# An antibody Fv against a DUF7793 domain-containing protein

An arginine stood on one helix of the target, a DUF7793 domain-containing protein, flanked by an aspartate about one turn away on either side. The site around it also took in another helix and a strand. The structures and outcomes described here are a model's predictions, plausible but never measured.

Target sequence: MSFNSTELKQIVLPEGIVTLKTDGIVYVKYAVDTTVDLDVQARMLDAFNEITEKNYSPFLFEAEDGVTVTKEARDNAIVMEESTPCKATAVLVQNIAYAMIANFYVKFNKPKRPFKVFNKKNEAIEWLKLHL

Starting Fv: VH: QVQLQQSDAELVKPGASVKISCKASGYTFTKYLIHWVKQKPEQGLEWIGYIAPQNGYTKYNEKFKGKATLTADKSSSTAYMQLNSLTSEDSAVYFCKMGLFGYWGQGTTLTVSS VL: DIVMTQSQKFMSTSLGNRVSVTCKASQNVNKALAWFQQKPGQSPKTLIYSASNRASGVPDRFTGSGSGTDFTLTINNVQSEDLAEYFCQQTFDYPLTFGGGTKLEIK

Structure prediction before any mutation:
């Protein structure tokens, strides 16, 4: 049977958990009902850069039900892209409505780095491994 | 190597203002927040706030709103903290700090004396 | 505000001993706790973040443990250069708050 990745480092914040695993991927899981605003975004930036230790890594963002992103934070994400250590971003959403919203974000804001929305975790991980 | 070089010690009179600088080198300035921390001589560390150098976004400890103003200049990789309406309670060592877990500046001693 | 309490202000030990510095949070901070070392006349230095992760360059004789409200920094095989004050800080919620510090003396 396949061997699962294991945790190397973890940073715990009120809004979620940031984990670097042995597969080289950074896993970000937001807490249920988290609103990602500018303050949350700033705090997560510190965590992202710390856990990657100045390197670039593929990131998987796992959004639980009730997780939302303010318009201000979505607009700011384009500006902050060059400050983040993400070399590719996969967003895992659990339902079609969130997938549609996330895909609209990508189409409208056009991230400079690879960015893709998934509803199956294994497919997201396979895609991120292409960017290792 | 990462370095945060702060401006020199200040001796000032009550009621004045001061601007402490924190020049970053050895890393990409916009990748980390700059946090500011106050340390009283006998002890005690207090978090003042942070600034995100990329866009100038700030967050302050409520205790320091109106007292401290945080700014950053991306072109010089320098963060600043201005302290206004100084009193003897503002006499302390002030540190800048790279992110939540990173390097600390050497500190700037502020003495407010009549 | 989350209050961080270091109940012992002073601790004394001998070279080679093991010491434990404790820190208690007024509410659950999960593992969002950092430890700092400040030697006399110097700026603080990060030792531990996220309760148990050693910062780069920190000797493995420093270990952090705990979760929730009770946290411990353990120094094994104490060396003379460990003469310092040790602070905890919660990084869970704003405002970020520090413990009052524990001064380690070596006799």
């Amino acid at each position: 049977m396949s061997f699962n990745s294991t945790e190397l480092k973890q940073i715990v914040l009120p809004e979620g958990i940031v984990t670097l695993k042995t597969d080289g991927i950074v896993y970000v899981k937001y807490a249920v009902d988290t609103t990602v605003d500018l303050d949350v975004q700033a705090r997560m930036l510190d965590a992202f850069n710390e856990i990657t230790e100045k390197n670039y890594s593929p990131f998987l963002f796992e959004a639980e039900d009730g997780v939302t992103v303010t318009k201000e934070a979505r607009d700011n994400a384009i500006v902050m892209e060059e400050s983040t250590p993400c070399k590719a971003t996969a967003v895992l959403v659990q339902n079609i409505a969130y997938a549609m919203i996330a895909n609209f974000y990508v189409k409208f804001n056009k991230p400079k780095r690879p960015f893709k929305v998934f509803n199956k975790k294994n497919e997201a991980i396979e895609w991120l491994k292409l960017h290792l | 190597q990462v370095q945060l070089q702060q401006s020199d010690a200040e001796l000032v009179k009550p009621g004045a203002s001061v601007k402490i600088s924190c020049k970053a080198s050895g890393y990409t300035f916009t990748k980390y927040l700059i946090h500011w921390v106050k340390q009283k001589p006998e002890q005690g560390l207090e978090w003042i706030g942070y600034i995100a150098p990329q866009n100038g976004y700030t967050k302050y400890n409520e205790k320091f709103k109106g007292k401290a103003t945080l700014t950053a200049d991306k072109s010089s990789s320098t963060a600043y903290m201005q302290l206004n309406s100084l009193t003897s309670e503002d006499s302390a060592v002030y540190f800048c700090k790279m992110g939540l877990f990173g390097y600390w500046g050497q500190g700037t001693t502020l003495t407010v004396s009549s | 505000d989350i209050v961080m309490t270091q109940s012992q202000k002073f601790m004394s030990t001998s070279l080679g001993n093991r010491v434990s510095v404790t820190c208690k949070a007024s509410q659950n901070v999960n593992k969002a706790l950092a430890w700092f070392q400040q030697k006399p006349g110097q700026s603080p230095k990060t030792l531990i973040y996220s309760a148990s992760n050693r910062a780069s360059g920190v000797p493995d004789r420093f270990t952090g443990s705990g979760s929730g409200t009770d946290f411990t920094l353990t120094i094994n095989n104490v060396q003379s250069e460990d003469l310092a004050e040790y602070f905890c800080q919660q990084t869970f919620d704003y405002p970020l708050t520090f413990g009052g510090g524990t001064k380690l003396e070596i006799k």

Binder residues are marked VH or VL and numbered sequentially along each chain; all others belong to the target. Each trial was built on and compared with the template, the best design up to then. The first template, the starting Fv, had no reliable placement on the target.

## The loops of both chains

Trial 1 put serine in place of VH Thr30, threonine in place of VH Lys31, glutamine in place of VL Ser50 and phenylalanine in place of VL Tyr94. Predicted binding went down. Neither design docked convincingly, so contacts could not explain the difference.

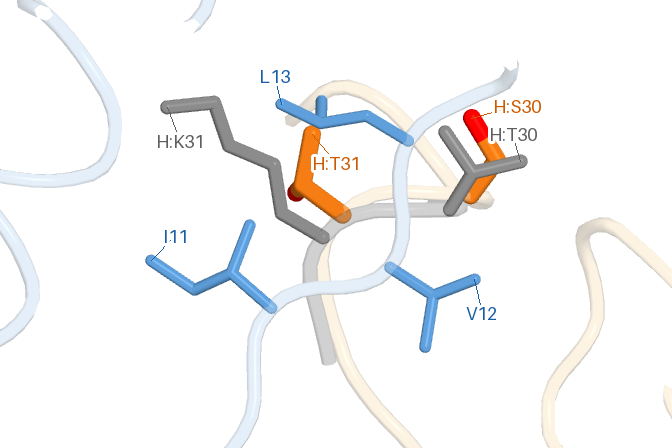
Serine in place of VH Thr30 and threonine in place of VH Lys31 near target Ile11, Val12 and Leu13, with the old binder laid onto the new pose (old side chains gray, new orange, target blue). The close-ups each come from a single predicted structure, whose polar contacts are dashed; the discussion ignores those that don't recur across predictions.

Trial 2 put valine in place of VH Thr30, glutamate in place of VH Leu100, leucine in place of VL Tyr49 and tryptophan in place of VL Tyr94. The computed verdict was detrimental. Placement remained uncertain, leaving no contacts to interpret.

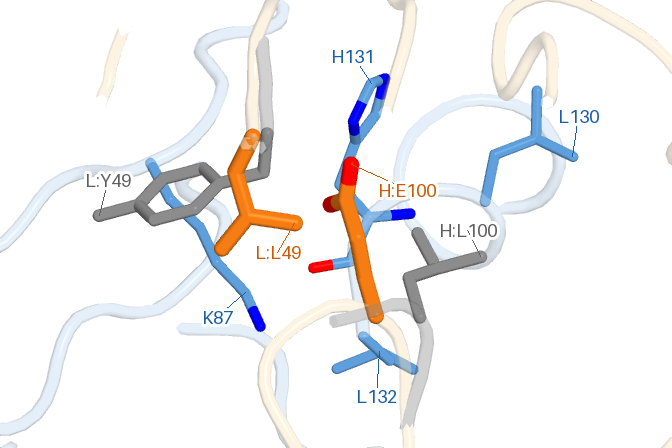
Glutamate in place of VH Leu100 and leucine in place of VL Tyr49 near target Lys87, Leu130 and His131, with the old binder laid onto the new pose.

Trial 3 put leucine in place of both VH Ala52 and VH Gln54, tyrosine in place of VH Leu100 and glutamine in place of VL Asn53. Computationally, this binder bound far more favorably than the template, and replaced it.

A defined interface appeared. In CDR-H2, VH Leu52 rested against Ala42 and Leu45, and VH Leu54 against Val79 and Met80. In CDR-H3, VH Tyr100 lay along Arg43, the helix's arginine, and its backbone hydrogen-bonded to Asp46. VL Gln53 only grazed Lys9 and Gln10. Covering a nonpolar patch with leucines probably helped, though no change was tested alone.

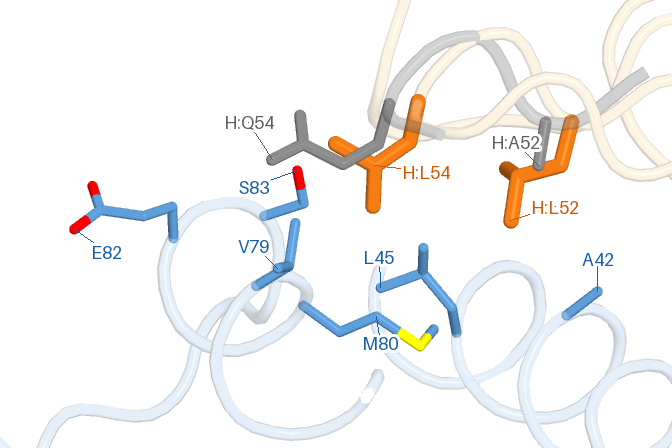
Leucine in place of VH Ala52 and VH Gln54, with target Ala42, Leu45, Val79 and Met80.

## The strand and the helical face

Trial 4 put valine in place of VL Ser50, in CDR-L2. Once it was introduced, the modelled interaction weakened sharply. Serine had hydrogen-bonded to the backbone of Val12, and the variant had no dependable pose. Valine lacks the hydroxyl and may also have crowded the strand.

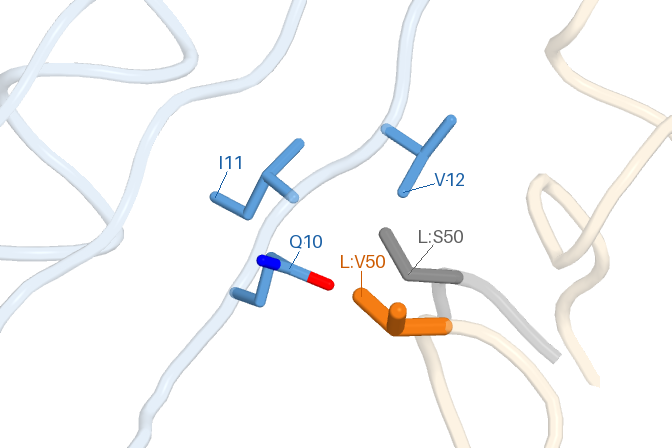
Valine in place of VL Ser50, with target Gln10, Ile11 and Val12.

Trial 5 put phenylalanine in place of VH Leu54 and glutamine in place of VH Tyr100. Expected binding went far down, and the docking became uncertain. A rigid ring may have fitted Val79 and Met80 poorly, or glutamine may have covered Arg43 less well than tyrosine had.

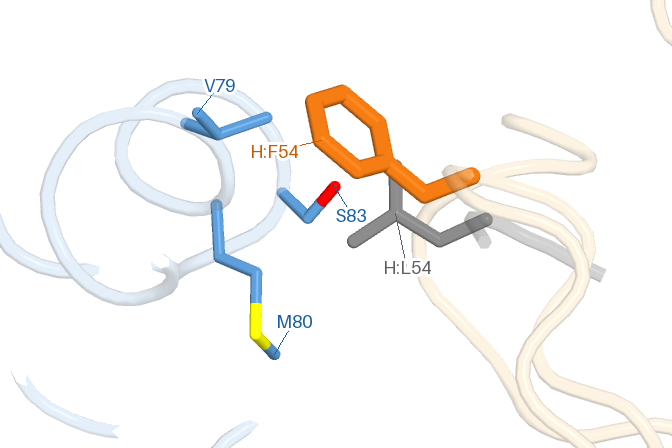
Phenylalanine in place of VH Leu54, with target Val79, Met80 and Ser83.

Trial 6 put isoleucine in place of VL Thr91 and tryptophan in place of VL Tyr94, both in CDR-L3. The model's verdict was strongly detrimental. In the template, the VL Thr91 backbone hydrogen-bonded to Arg43, while VL Tyr94 touched and hydrogen-bonded to both Asp39 and Arg43. The variant could not be placed reliably. Losing the tyrosine hydroxyl beside those charges was a possible cause, as was added bulk at either position.

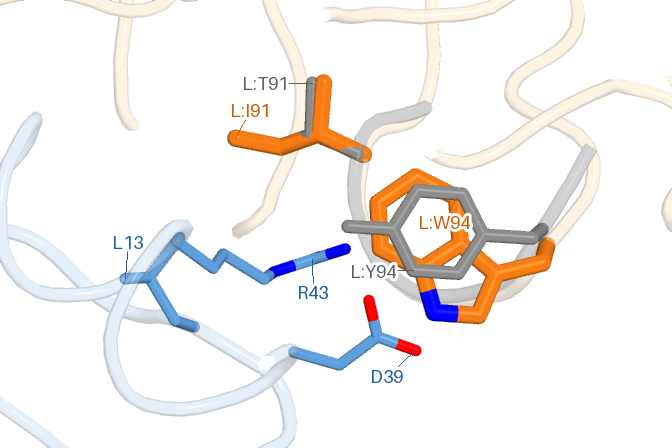
Isoleucine in place of VL Thr91 and tryptophan in place of VL Tyr94, with target Leu13, Asp39 and Arg43.

Trial 7 put serine in place of VH Tyr57, in CDR-H2. In the calculation, this binder bound far less favorably than the template. The tyrosine had covered Leu38 and Asp39, and without it no clear pose emerged. Serine was probably too short to supply that surface.

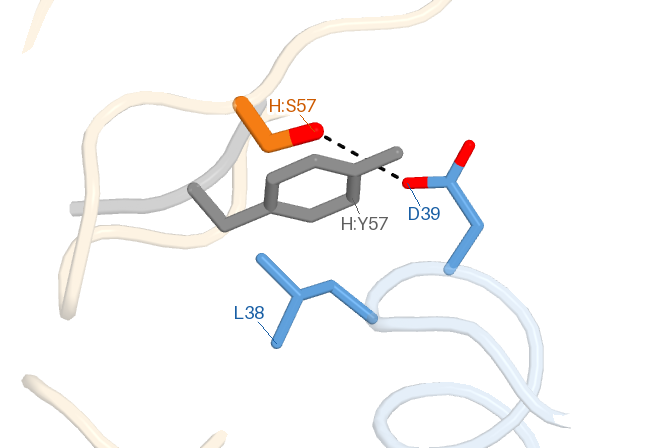
Serine in place of VH Tyr57, with target Leu38 and Asp39.

## The first and second CDRs

Trial 8 put glycine in place of VH Lys31, in CDR-H1. With it introduced, the predicted interaction strengthened greatly, and the variant became the template.

Glycine kept the backbone hydrogen bond to Asn49 but gave up lysine's packing against Asn49 and Ser83. Elsewhere, the backbones of VH Tyr100 and VH Phe101 gained hydrogen bonds to Glu50, and VL Ser50 gained one to the Gln10 backbone, while VH Asn55 lost its bond to Asn76. A smaller, more flexible residue seemingly let the whole Fv settle differently.

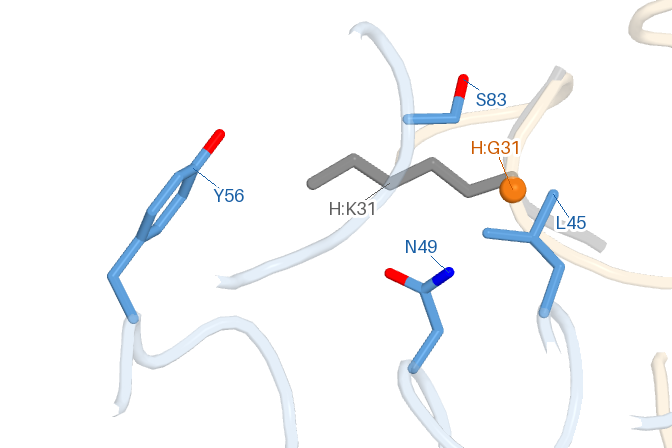
Glycine in place of VH Lys31, with target Leu45, Asn49 and Ser83.

Trial 9 put phenylalanine in place of VH Tyr50, glutamine in place of VH Leu52, phenylalanine in place of VL Asn30 and valine in place of VL Ser50. Modelled binding dropped steeply, and no trustworthy pose remained. Gone were the hydroxyls through which VH Tyr50 had bonded to Asp39 and VL Ser50 to the Gln10 backbone. A polar amide replaced the leucine facing Ala42, Leu45 and Met80, while VL Asn30 had merely brushed Val12. The valine had already hurt alone, but the other changes could not be judged separately.

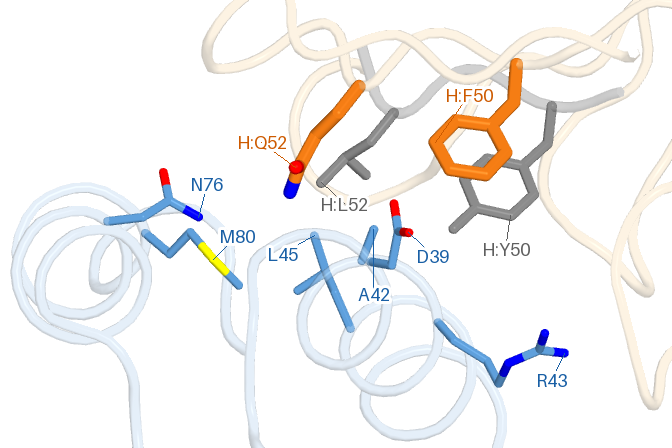
Phenylalanine in place of VH Tyr50 and glutamine in place of VH Leu52, with target Asp39, Ala42, Arg43 and Met80.

Trial 10 put asparagine in place of VH Leu33, in CDR-H1. The predicted verdict was detrimental. Leucine had lain across Ala42, Arg43 and Asp46. Asparagine kept the backbone bond to Asp46 and added hydrogen bonds to Asp46 and the Ala42 backbone. However, it lost Arg43, and the CDR-H3 backbone bonds to Glu50 disappeared. The new polar contacts apparently did not repay those losses.

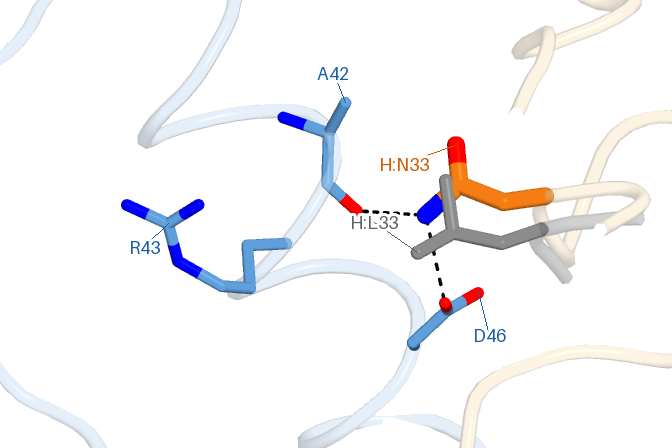
Asparagine in place of VH Leu33, with target Ala42, Arg43 and Asp46.

Trial 11 put histidine in place of VH Tyr50, in CDR-H2. Computationally, it bound unfavorably compared with the template. Tyrosine had hydrogen-bonded to Asp39 and leaned on Arg43, whereas histidine scarcely reached either. VH Leu33 also came off Ala42, and VH Leu52 off Met80, suggesting that the smaller ring loosened the surrounding fit.

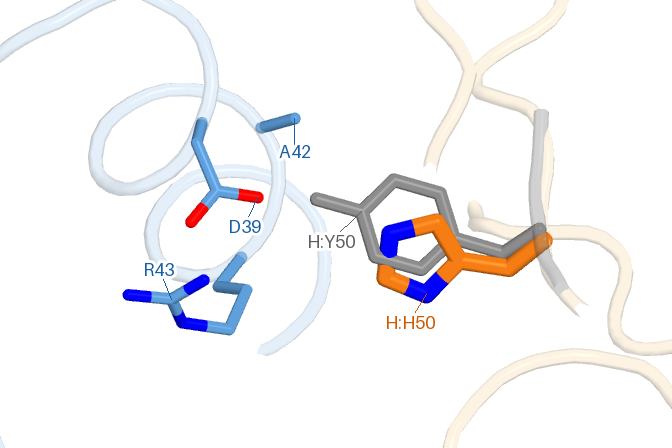
Histidine in place of VH Tyr50, with target Asp39, Ala42 and Arg43.

Trial 12 put lysine in place of VL Ala32, in CDR-L1. Once it was in, the computed interaction weakened. Alanine had hardly met Val12; lysine stretched along Val12, Leu13 and Pro14 and hydrogen-bonded to the Leu13 backbone. Yet VL Phe92 lost its packing against Pro14, as did VL Tyr94 against Asp39. The long side chain may have displaced more useful aromatic contacts.

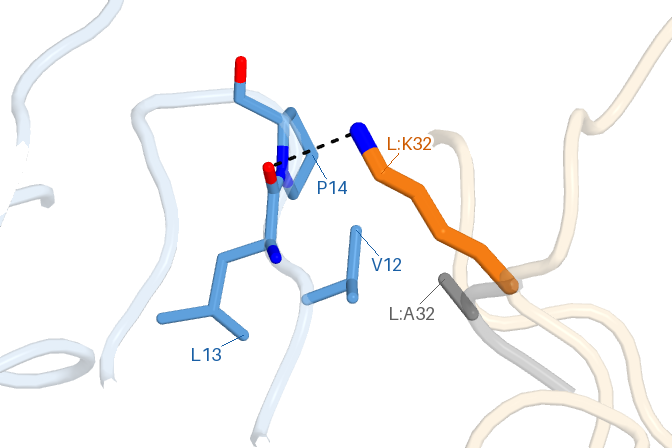
Lysine in place of VL Ala32, with target Val12, Leu13 and Pro14.

## VH along the acidic helix

Trial 13 put tryptophan in place of VH Tyr50 and serine in place of VH Gly102. Predicted binding went up, and both changes entered the template.

Tryptophan gave up the hydrogen bond to Asp39 but spread across Asp39, Ala42 and Arg43. In CDR-H3, where glycine had only skimmed Glu50, serine bonded to it through both backbone and hydroxyl. VH Lys59 gained a salt bridge with Asp39, VL Gln53 a hydrogen bond to the Gln10 backbone, and VL Ser56 one to Glu53, although VL Tyr94 stopped packing against Arg43. The broader ring, the added hydroxyl or both could have been responsible.

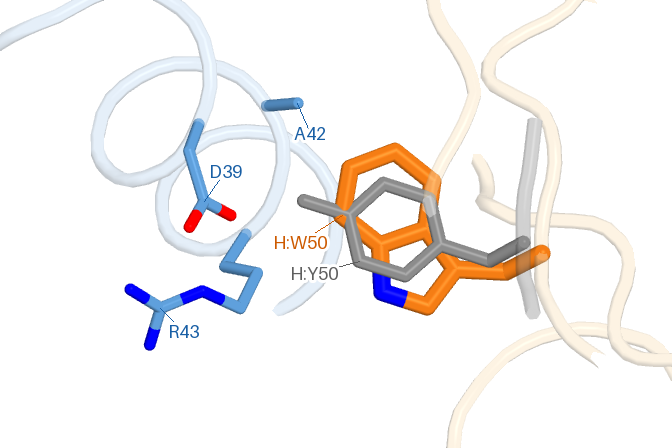
Tryptophan in place of VH Tyr50, with target Asp39, Ala42 and Arg43.

Trial 14 put serine in place of VH Leu33 and asparagine in place of VH Tyr100. The model judged the pair detrimental. Both positions kept their backbone bonds, and serine added a hydrogen bond to Asp46, but their packing against the helix vanished. VH Trp50 also left Arg43, and VH Ser102 lost its bonds to Glu50. VL Tyr94 regained packing against Arg43, apparently too little to compensate.

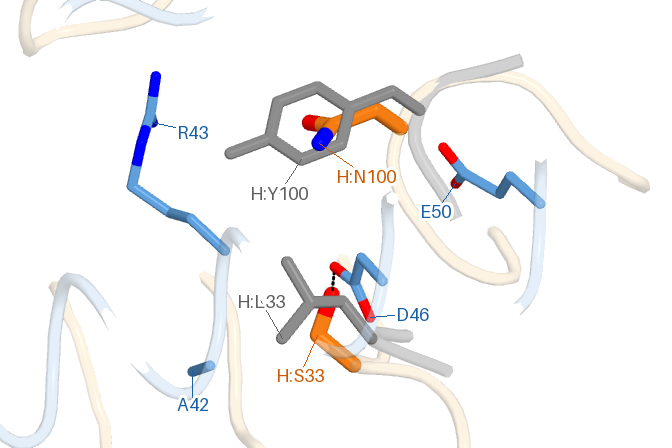
Serine in place of VH Leu33 and asparagine in place of VH Tyr100, with target Ala42, Arg43, Asp46 and Glu50.

Trial 15 put valine in place of VH Leu33 and aspartate in place of VH Asn55. This binder was computed to bind far less favorably than the template. Its pose was unresolved, so any explanation was tentative. Valine may have been too short to span Ala42, Arg43 and Asp46. VH Asn55 had only lightly touched Asn76, but a negative charge there may have suited this acidic site poorly.

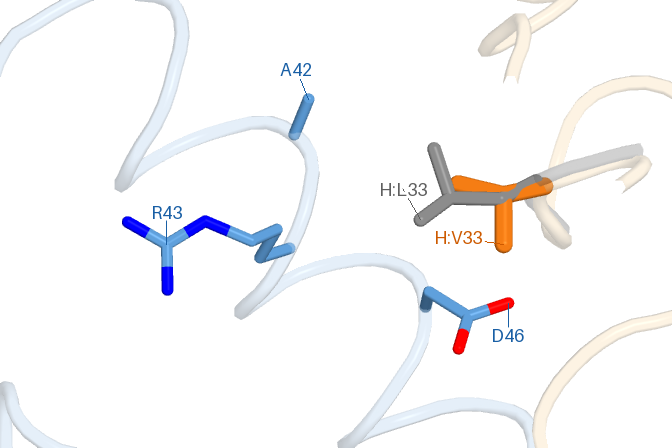
Valine in place of VH Leu33 near target Ala42, Arg43 and Asp46, with the variant laid onto the earlier design's pose.

## The whole interface

The best design came from trial 13. It carried VH Gly31, Trp50, Leu52, Leu54, Tyr100 and Ser102, together with VL Gln53. Its interface was confidently modelled, and its predicted binding far exceeded that of the starting Fv.

Final Fv: VH: QVQLQQSDAELVKPGASVKISCKASGYTFTGYLIHWVKQKPEQGLEWIGWILPLNGYTKYNEKFKGKATLTADKSSSTAYMQLNSLTSEDSAVYFCKMGYFSYWGQGTTLTVSS VL: DIVMTQSQKFMSTSLGNRVSVTCKASQNVNKALAWFQQKPGQSPKTLIYSASQRASGVPDRFTGSGSGTDFTLTINNVQSEDLAEYFCQQTFDYPLTFGGGTKLEIK

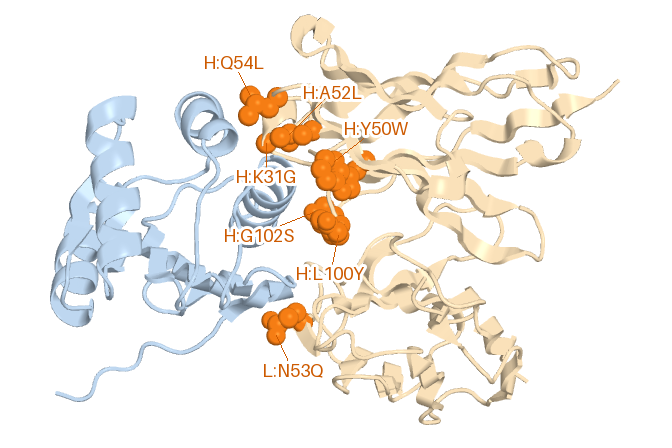
The final complex, with the target pale blue, the binder pale orange and side chains that differ from the start as orange spheres.

The predictions favored broad side chains over the helix around Arg43: leucine at VH 33 and aromatics at VH 50, 57 and 100, with leucines at VH 52 and 54 on the adjoining nonpolar patch. They also favored glycine at VH 31 and well-placed polar partners: VH Lys59 and VL Tyr94 for Asp39, the CDR-H3 backbone and VH Ser102 for Glu50, and a small hydroxyl at VL 50 for the strand backbone. Several of these preferences rested on combined changes or on contacts alone.

Single changes argued against shrinking the rings at VH 50 and 57, and against asparagine at VH 33, valine at VL 50 and lysine at VL 32. On this target, the predictions disfavored a new hydrogen bond that came at the cost of packing by VH Leu33 or the CDR-L3 aromatics.